Target, coenzyme PQQ synthesis protein D (PqqD) from Dermacoccaceae: MADLVIGERVGWVCTDDTLYVAKLPDGPLMAMNETAAAIWGACQAGTSREGLIRDLAAHYDMPPSELAPEVDRFVVELLAVGILRER

Starting antibody Fv: VH: EVQLVQSGGDLVQPGGSLRLSCAVSGFTFSKFDMTWVRQAPGRGLEWVSLIDDKGDTYYADSVKGRFTISRDNSKNTLYLQMNSLRVEDTAVYYCARARQLIIYSYVIDYWGQGTLVTVSS VL: DIQMTQSPSALSASVGDRVTITCQASQDIIRGVNWYQQKPGKAPKLLIYDADLLKTGVPSRFSGGGSGTDFTFTISSLQPEDIATYYCHQGYSFPWTFGQGTKVELK

Folding the sequences together gives this model.
Amino acid sequence: MADLVIGERVGWVCTDDTLYVAKLPDGPLMAMNETAAAIWGACQAGTSREGLIRDLAAHYDMPPSELAPEVDRFVVELLAVGILRER
Amino acid sequence: EVQLVQSGGDLVQPGGSLRLSCAVSGFTFSKFDMTWVRQAPGRGLEWVSLIDDKGDTYYADSVKGRFTISRDNSKNTLYLQMNSLRVEDTAVYYCARARQLIIYSYVIDYWGQGTLVTVSS
Amino acid sequence: DIQMTQSPSALSASVGDRVTITCQASQDIIRGVNWYQQKPGKAPKLLIYDADLLKTGVPSRFSGGGSGTDFTFTISSLQPEDIATYYCHQGYSFPWTFGQGTKVELK
């Protein structure tokens, strides 16, 4: 079981209900919408890809299969830029 | 199963008014955005309006000031009030469910069956 | 406003053919394109969203691609039940806009 956690040297700030996140020192600033911010928050405590998908599916009251491709792509992107890491 | 069941289509004269309804089931209505898209006979799709899960509304320029989108979350029903109707408003009107994707954009993922509005003398 | 220019407006193909439809956005929309199928007398149905993600239950012969301004929709092996009009849609910014549609017919 791989846990997804916040990457090392990641900065964030929340203002006007928007979460902004960057890999320090030179990573691009990423504005996160409500759903992306919820994923970010779950990763602060540590979670799995399967856990993220189930939590979002429960939030929207949707089948997990309808959200899985979108979540998987988002996680891959954040891993690639170091905003998330596997532990 | 997601279902969107439409009603309220009719033949009306120019300058008239009509209210379309869209009753939904199979999902938690209050968690989703809702939209109207129309299709004139033999033509393509044209976005009309959206109401988000917080109640904020958006309109195409062609209907702004004449059409009002609203929702009643306690009745799981979406509405489109159409005033000052014109011949060019003649179309099949679809209600549809929308949501914001994780990053950047929206998708329309389920559509009602459509209802015909005809505006003519 | 963002304009979606879809091509071709119509095509004829045989069962088993590869069909490709393109859609060009008038400005960068990242991956903010969705693809819909509409059969005569029916409501549109979502097939592909966010440029290349397959909606659950949609056959794998359908695929999408592209980013920025240039997007493609492909049917790898046309089946008789795929006869329909196909639309691209940008959900990136209001007002949302659709391509003019591509009517796919059997040869």
């Amino acid at each position: 079981m791989a846990d997804l956690v916040i990457g090392e040297r990641v900065g964030w700030v929340c203002t006007d209900d928007t979460l902004y996140v960057a890999k320090l020192p030179d990573g691009p600033l990423m504005a996160m919408n409500e759903t992306a911010a919820a994923i970010w928050g779950a990763c602060q405590a540590g979670t799995s890809r399967e856990g993220l998908i189930r939590d979002l599916a429960a939030h929207y009251d949707m089948p997990p299969s309808e959200l899985a491709p979108e979540v998987d792509r988002f996680v891959v992107e954040l891993l690639a830029v170091g905003i998330l890491r596997e532990r | 199963e997601v279902q969107l069941v439409q009603s309220g289509g009719d033949l009306v004269q120019p300058g008239g008014s009509l209210r379309l309804s869209c009753a939904v089931s199979g999902f938690t209505f209050s968690k989703f955005d809702m939209t109207w898209v129309r299709q004139a006979p033999g033509r393509g799709l044209e976005w009309v309006s959206l109401i988000d899960d917080k109640g904020d509304t958006y309109y195409a320029d062609s209907v702004k000031g004449r059409f009002t989108i609203s929702r009643d979350n306690s009745k799981n029903t979406l509405y489109l009030q159409m005033n000052s109707l014109r011949v060019e408003d003649t179309a099949v009107y679809y209600c549809a469910r929308a949501r914001q994707l994780i990053i950047y954009s929206y998708v329309i993922d389920y559509w009602g069956q459509g209802t015909l509005v005809t505006v003519s003398s | 406003d963002i304009q979606m220019t879809q091509s071709p407006s119509a095509l004829s193909a045989s069962v088993g053919d590869r069909v490709t439809i393109t859609c060009q956005a008038s400005q960068d929309i990242i991956r903010g394109v969705n693809w819909y199928q509409q059969k005569p007398g029916k409501a549109p149905k979502l097939l592909i969203y966010d440029a290349d993600l397959l909606k659950t239950g949609v056959p794998s012969r359908f695929s999408g691609g592209g980013s920025g301004t240039d997007f493609t929709f492909t049917i790898s092996s046309l089946q008789p039940e795929d006869i329909a009009t196909y639309y691209c849609h940008q959900g990136y910014s209001f007002p949302w806009t659709f391509g003019q549609g591509t009517k796919v017919e059997l040869k």

The site on PqqD is largely helical. Ala36, Ile39, Val71 and Phe74 form a nonpolar patch beside loop residue Asn33, while Tyr60 and Met62 offer further packing surface. The surroundings are mostly acidic (Glu34, Asp61, Glu66, Glu70, Glu77), with Arg73 supplying a positive charge.

Antibody residues are marked heavy-chain or light-chain, and unmarked residues belong to the target. Numbering runs sequentially along each chain rather than by an antibody scheme. Each variant is built on and compared with the incumbent, the best design so far. All structures and outcomes are computed predictions for the interface, not measurements.

## Variant 1

Heavy-chain T28V, I102T and Y110L give a large loss in predicted binding relative to the starting design. No reliable pose emerges. Heavy-chain Ile102, in CDR-H3, originally sits against Ala36, Ile39, Val71 and Phe74, which the smaller, polar threonine probably suits poorly. The other mutations remove hydroxyls from residues that hydrogen-bond to Asp61 and Glu66.

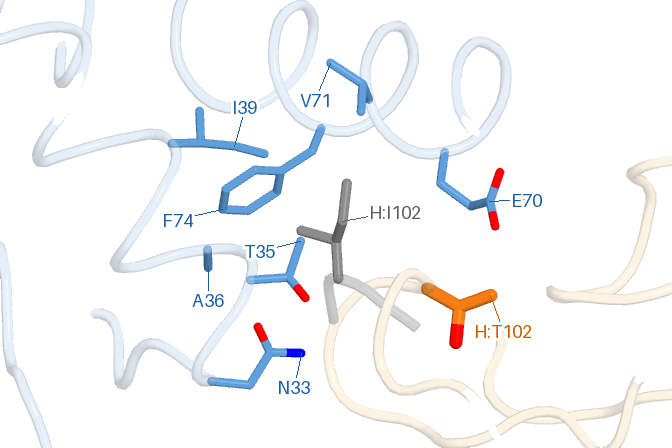
Heavy-chain I102T is shown near Ala36, Val71 and Phe74, with the old side chain gray, the new one orange and target residues blue. Only one of the repeated predictions is pictured each time, with dashes for its possible hydrogen bonds; the text goes by what most predictions agree on, which may be fewer bonds.

## Variant 2

With heavy-chain R99T and light-chain D52E and T56S, the modelled grip is looser than before. Heavy-chain Arg99 pairs with Glu70 and rests against Met62, whereas threonine makes no steady contact. This seems the likeliest cost, since light-chain Glu52 keeps the Arg73 salt bridge and light-chain Ser56 still hydrogen-bonds to Ser65.

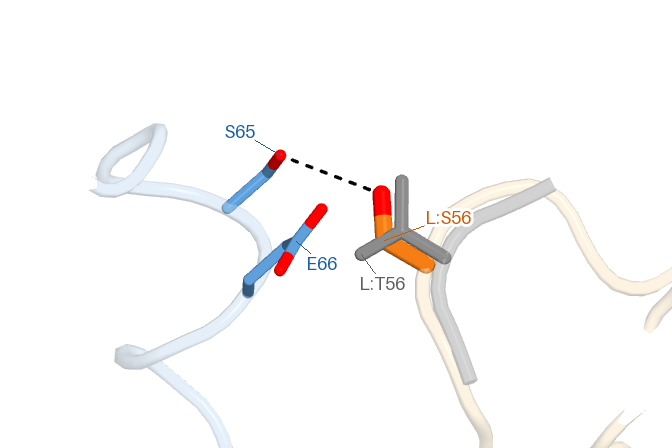
Light-chain T56S is shown with Ser65 and Glu66.

## Variant 3

Applied to the incumbent, heavy-chain R99N and Q100T with light-chain T56H are predicted to disfavor binding. The short, neutral asparagine gives up the Glu70 salt bridge, and heavy-chain position 100 only grazes Asn33 either way. The histidine trades a hydrogen bond to Ser65 for packing. Heavy-chain Ile102 also loses its backbone bonds to Asn33 and Glu70, suggesting that CDR-H3 shifts.

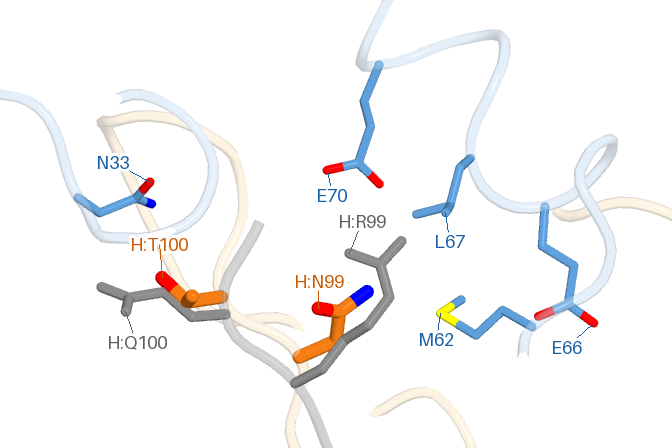
Heavy-chain R99N and Q100T are shown with Asn33, Met62 and Glu70.

## Variant 4

Here heavy-chain K31E and L101V are examined with light-chain L53V, and computed binding is diminished. Heavy-chain Glu31 loses the lysine's hydrogen bond to the His59 backbone and brings negative charge to an acidic site. Light-chain Leu53 spans Pro69, Glu70 and Arg73, but valine reaches only Pro69. Heavy-chain Val101 retains the backbone bond to Asn33.

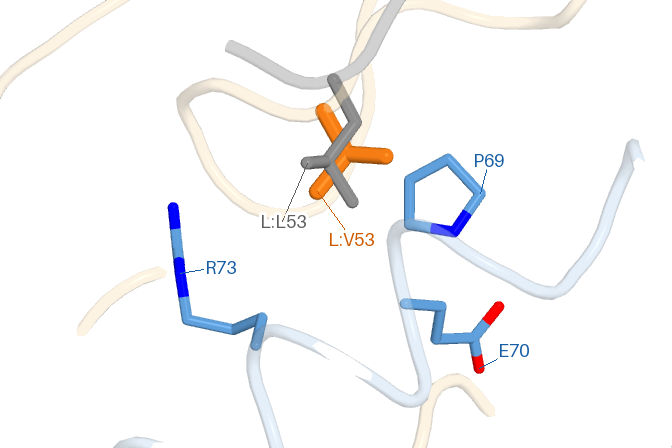
Light-chain L53V is shown with Pro69, Glu70 and Arg73.

## Variant 5

For heavy-chain I102K and Y110D with light-chain T56N, the result is a large loss in predicted binding. The lysine touches Phe74 and pairs with Glu77, but abandons Ala36, Ile39 and Val71 and approaches the like-charged Arg73. A salt bridge is probably poor compensation for that nonpolar packing. The aspartate loses the tyrosine's hydrogen bond to Glu66, while the asparagine still bonds to Ser65.

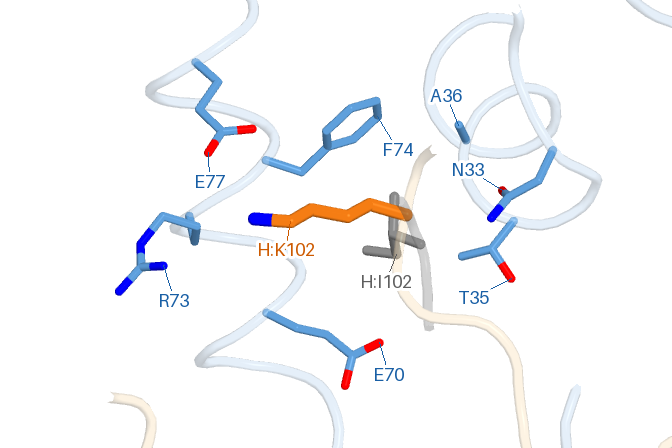
Heavy-chain I102K is shown with Arg73, Phe74 and Glu77.

## Variant 6

The variant carrying heavy-chain I102N and Y110I with light-chain R31W has a far looser predicted grip. It cannot be placed confidently, so only the old contacts offer clues. Asparagine puts a polar amide where isoleucine meets the nonpolar patch, and the other mutations remove groups that bond to Glu66 and Glu77.

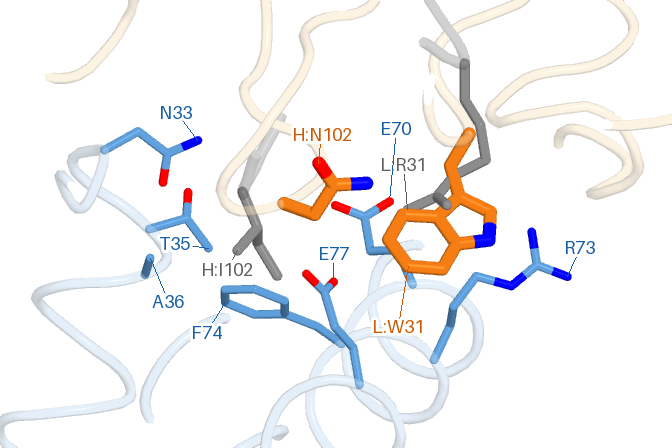
Heavy-chain I102N and light-chain R31W are shown with Ala36, Arg73, Phe74 and Glu77.

## Variant 7

Heavy-chain K31H and R97K with light-chain D52G disfavor binding in the model. Histidine drops the bond to the His59 backbone, and glycine has no carboxylate to pair with Arg73. Heavy-chain Arg97 has little contact to lose. Elsewhere, heavy-chain Lys54 parts from Glu34, so the cost may be spread over several polar contacts.

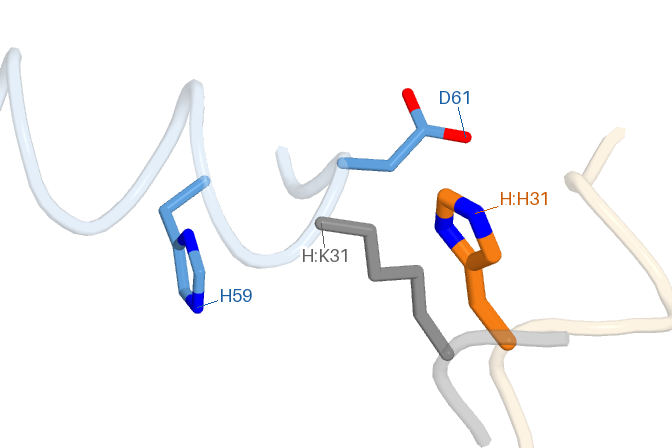
Heavy-chain K31H is shown with His59 and Asp61.

## Variant 8

Here heavy-chain R99K joins light-chain R31N and L53M, and predicted binding is diminished. Lysine preserves the Glu70 salt bridge but not the arginine's packing against Met62. Asparagine forfeits the Glu77 bridge, and methionine keeps Pro69 and Arg73 but loses Glu70. Conserving charge at heavy-chain position 99 is not enough in this combination.

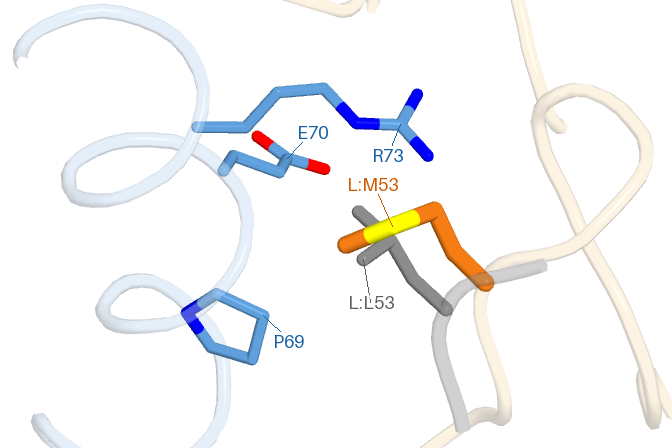
Light-chain L53M is shown with Pro69, Glu70 and Arg73.

## Variant 9

Heavy-chain R99I and L101Y with light-chain D52N produce a large loss in computed binding. The pose is uncertain. The charges that pair with Glu70 and Arg73 are both removed, and the bulky tyrosine may be hard to accommodate where CDR-H3 meets Asn33.

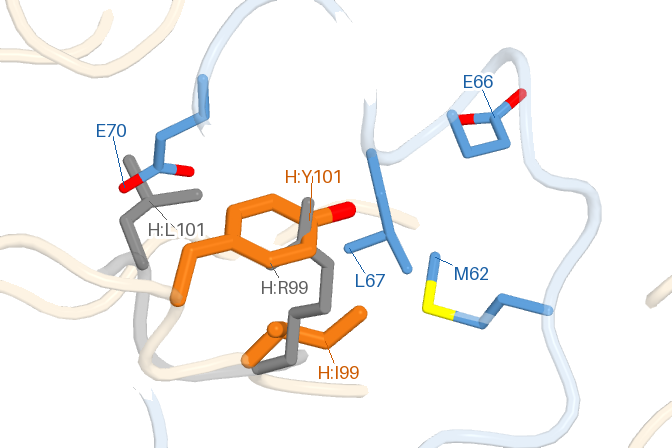
Heavy-chain L101Y and R99I are shown with Met62, Leu67 and Glu70.

## Variant 10

With heavy-chain R97Y and I102M and light-chain D52Q, the expected grip is much looser. No dependable complex is obtained. Methionine is nonpolar but may fit the Phe74 patch less well than branched isoleucine. Removing a charged partner of Arg73, or placing a ring at the marginally engaged heavy-chain position 97, could also be responsible.

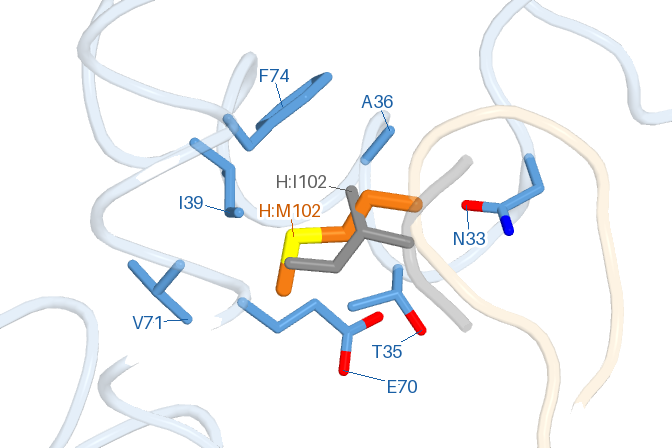
Heavy-chain I102M is shown with Ala36, Ile39, Val71 and Phe74.

## Variant 11

Applied to the incumbent, heavy-chain D53Y and I103P with light-chain W96F are predicted to favor binding. Tyrosine replaces a like-charge approach to Glu34 with a hydrogen bond. Proline keeps the isoleucine's packing against Phe74, and its backbone now bonds to Asn33, although heavy-chain Ile102 loses its own bond there. Relieved repulsion and a stiffer loop are both plausible causes. Light-chain position 96 has no steady target contact before or after. All three mutations carry forward in the new incumbent.

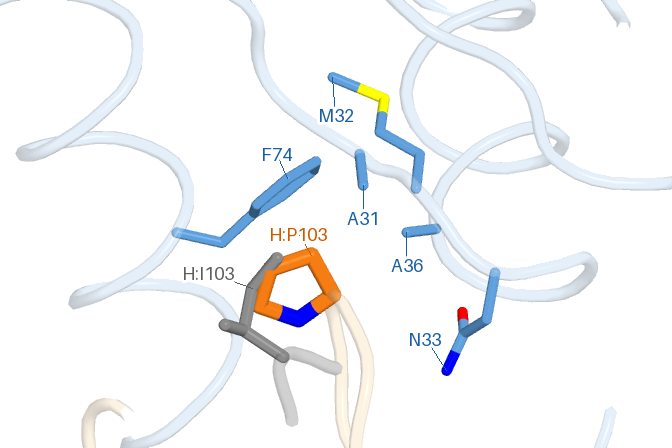
Heavy-chain I103P is shown with Met32, Asn33 and Phe74.

## Variant 12

Here heavy-chain R97M, R99L and Y110L are examined, and modelled binding is greatly diminished. The variant has no trustworthy pose. Heavy-chain Arg97 and Tyr110 only brush the target in the incumbent, so suspicion falls on the loss of heavy-chain Arg99, which lies against Tyr60 and pairs with Glu70.

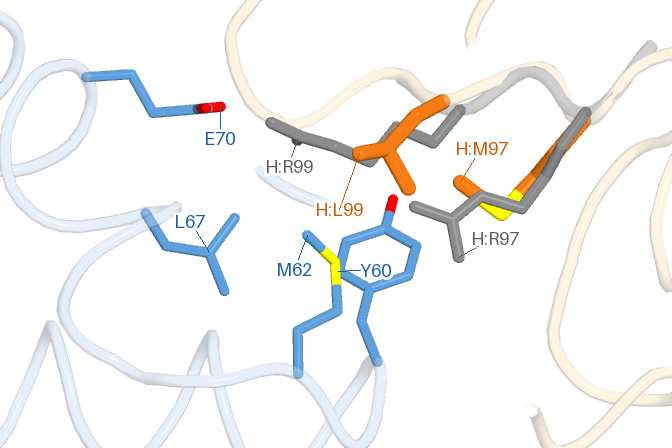
Heavy-chain R99L and R97M are laid onto the earlier design's pose near Tyr60, Met62 and Glu70.

## Variant 13

For heavy-chain R99P and I102V with light-chain R31V, the prediction is a large loss of binding relative to the incumbent. The new contacts cannot be assigned. The arginines that pair with Glu70 and Glu77 are gone, proline may distort the loop, and valine may underfill the nonpolar patch.

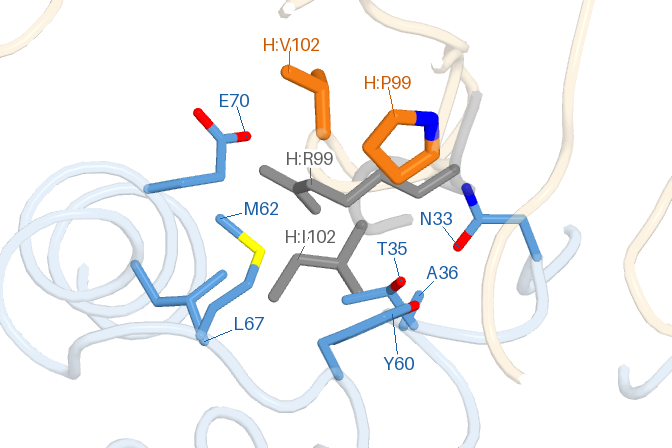
Heavy-chain I102V and R99P are shown with Thr35, Ala36, Tyr60 and Glu70.

## Variant 14

With heavy-chain K31M and Y104N and light-chain L53E, the computed grip is far looser than before. Its placement is unresolved. Methionine cannot reproduce the lysine's hydrogen bonds to the Ala58 and His59 backbones, and glutamate may be repelled where leucine rests against Glu70. Heavy-chain Tyr104 has only glancing contacts to give up.

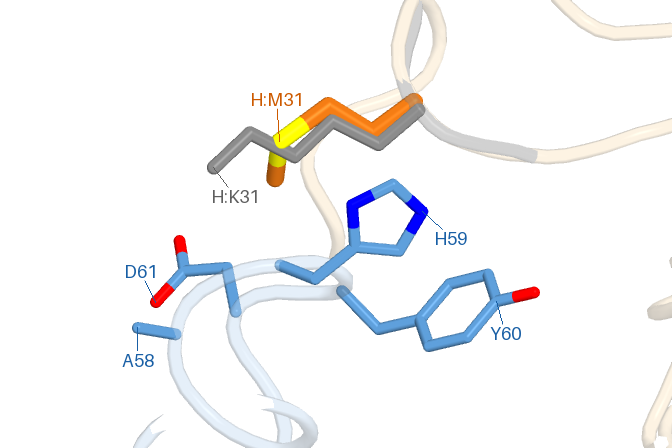
Heavy-chain K31M is laid onto the earlier design's pose near Ala58, His59, Tyr60 and Asp61.

## Variant 15

Heavy-chain Y53H and L101V with light-chain R31K favor binding in the model. Valine keeps the backbone bond to Asn33 and adds packing against Glu70. Light-chain Lys31 retains the Glu77 bridge but no longer leans on Arg73, and histidine gives up the Glu34 hydrogen bond. The gain may arise partly elsewhere, as heavy-chain Lys31 and Lys54 form new salt bridges with target Asp61 and Asp17, respectively. Heavy-chain L101V also occurs in the unfavorable variant 4, so it does not ensure a gain. All three mutations pass into the new incumbent.

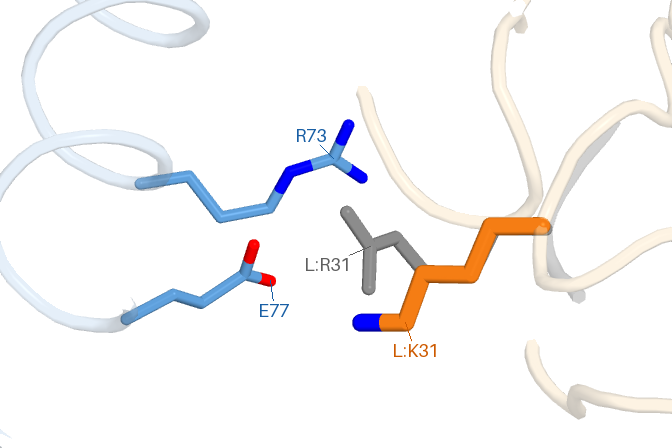
Light-chain R31K is shown with Arg73 and Glu77.

## Variant 16

Here light-chain Y49N, D50W and L53K are examined, and predicted binding is sharply diminished. No convincing pose is found. Tryptophan removes a salt-bridge partner of Arg73, while lysine puts positive charge where leucine meets that same arginine, probably spoiling the local charge match. Light-chain Tyr49 only skims Glu66 and Glu70 beforehand.

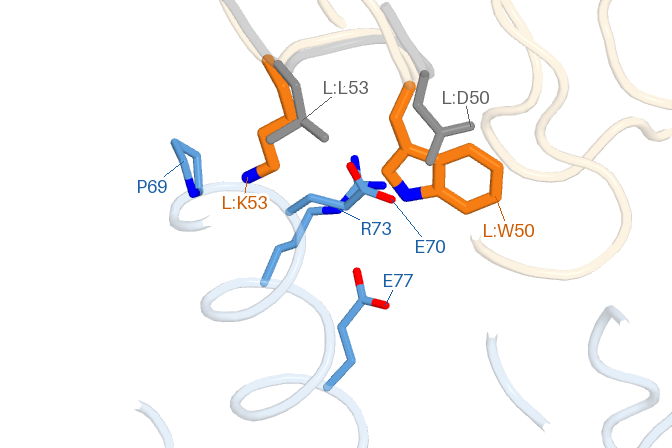
Light-chain L53K and D50W are laid onto the earlier design's pose near Pro69, Glu70 and Arg73.

## Variant 17

For heavy-chain F32Y and Y110E with light-chain K31D, predicted binding is roughly at parity with the incumbent. Heavy-chain Tyr32 keeps the packing against Tyr60 and Met62 and adds a hydrogen bond to the Tyr60 backbone, while heavy-chain Tyr104 gains one to Thr18. Neither new acidic residue engages the target steadily, and the Glu77 and Asp61 salt bridges are lost. These changes appear to cancel, and the incumbent stays.

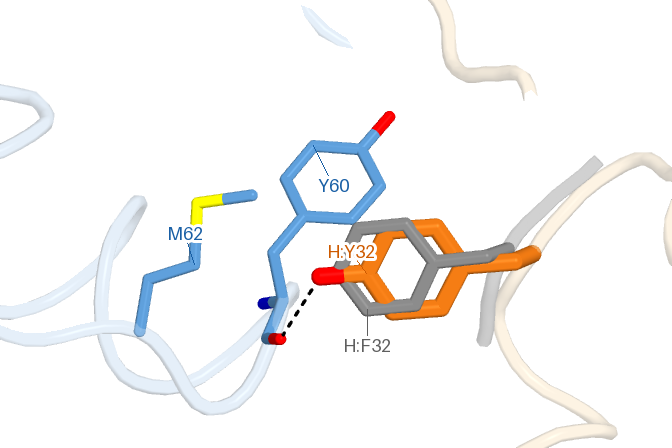
Heavy-chain F32Y is shown with Tyr60 and Met62.

## The resulting design

The best design is variant 15, which is predicted to bind far better than the start and has a confidently modelled interface. Its net mutations are heavy-chain D53H, L101V and I103P and light-chain R31K and W96F.

Final sequence: VH: EVQLVQSGGDLVQPGGSLRLSCAVSGFTFSKFDMTWVRQAPGRGLEWVSLIDHKGDTYYADSVKGRFTISRDNSKNTLYLQMNSLRVEDTAVYYCARARQVIPYSYVIDYWGQGTLVTVSS VL: DIQMTQSPSALSASVGDRVTITCQASQDIIKGVNWYQQKPGKAPKLLIYDADLLKTGVPSRFSGGGSGTDFTFTISSLQPEDIATYYCHQGYSFPFTFGQGTKVELK

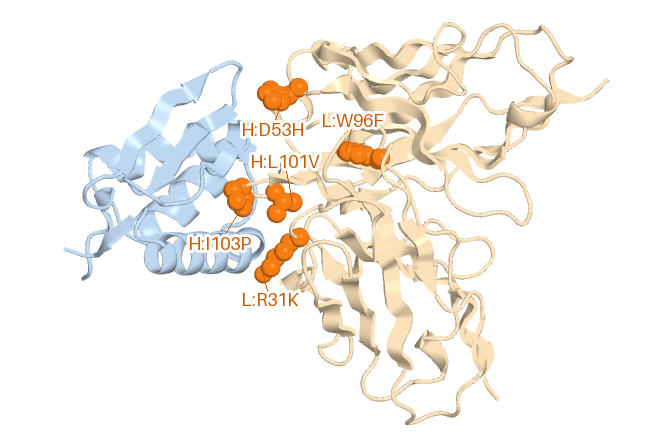
The final complex is shown with the target pale blue, the binder pale orange and side chains that differ from the start as orange spheres.

## What the target wants

Because mutations always come in groups, preferences at single positions are inferences. The predictions favor a CDR-H3 with heavy-chain Ile102 against Ala36, Val71 and Phe74, and heavy-chain Arg99 combining a Glu70 salt bridge with packing against Tyr60. Every variant replacing either fares worse, even with a similar side chain, and the losses are always large when the isoleucine goes. Compact heavy-chain Val101 and Pro103 accompany backbone hydrogen bonds to Asn33.

Around this core, the predictions favor complementary charge: heavy-chain Lys31 near Asp61, heavy-chain Lys54 near Asp17 and Glu34, and light-chain Asp50 and Asp52 around target Arg73. Light-chain Leu53 supplies packing across Pro69, Glu70 and Arg73, and an aromatic ring at heavy-chain position 32 covers Tyr60 and Met62. The Glu77 salt bridge appears dispensable when other contacts are gained.

The predictions argue against polar or reshaped side chains at heavy-chain position 102, shorter or charged ones at light-chain position 53, removal of the acidic partners of Arg73 and, more tentatively, an acid facing Glu34 at heavy-chain position 53.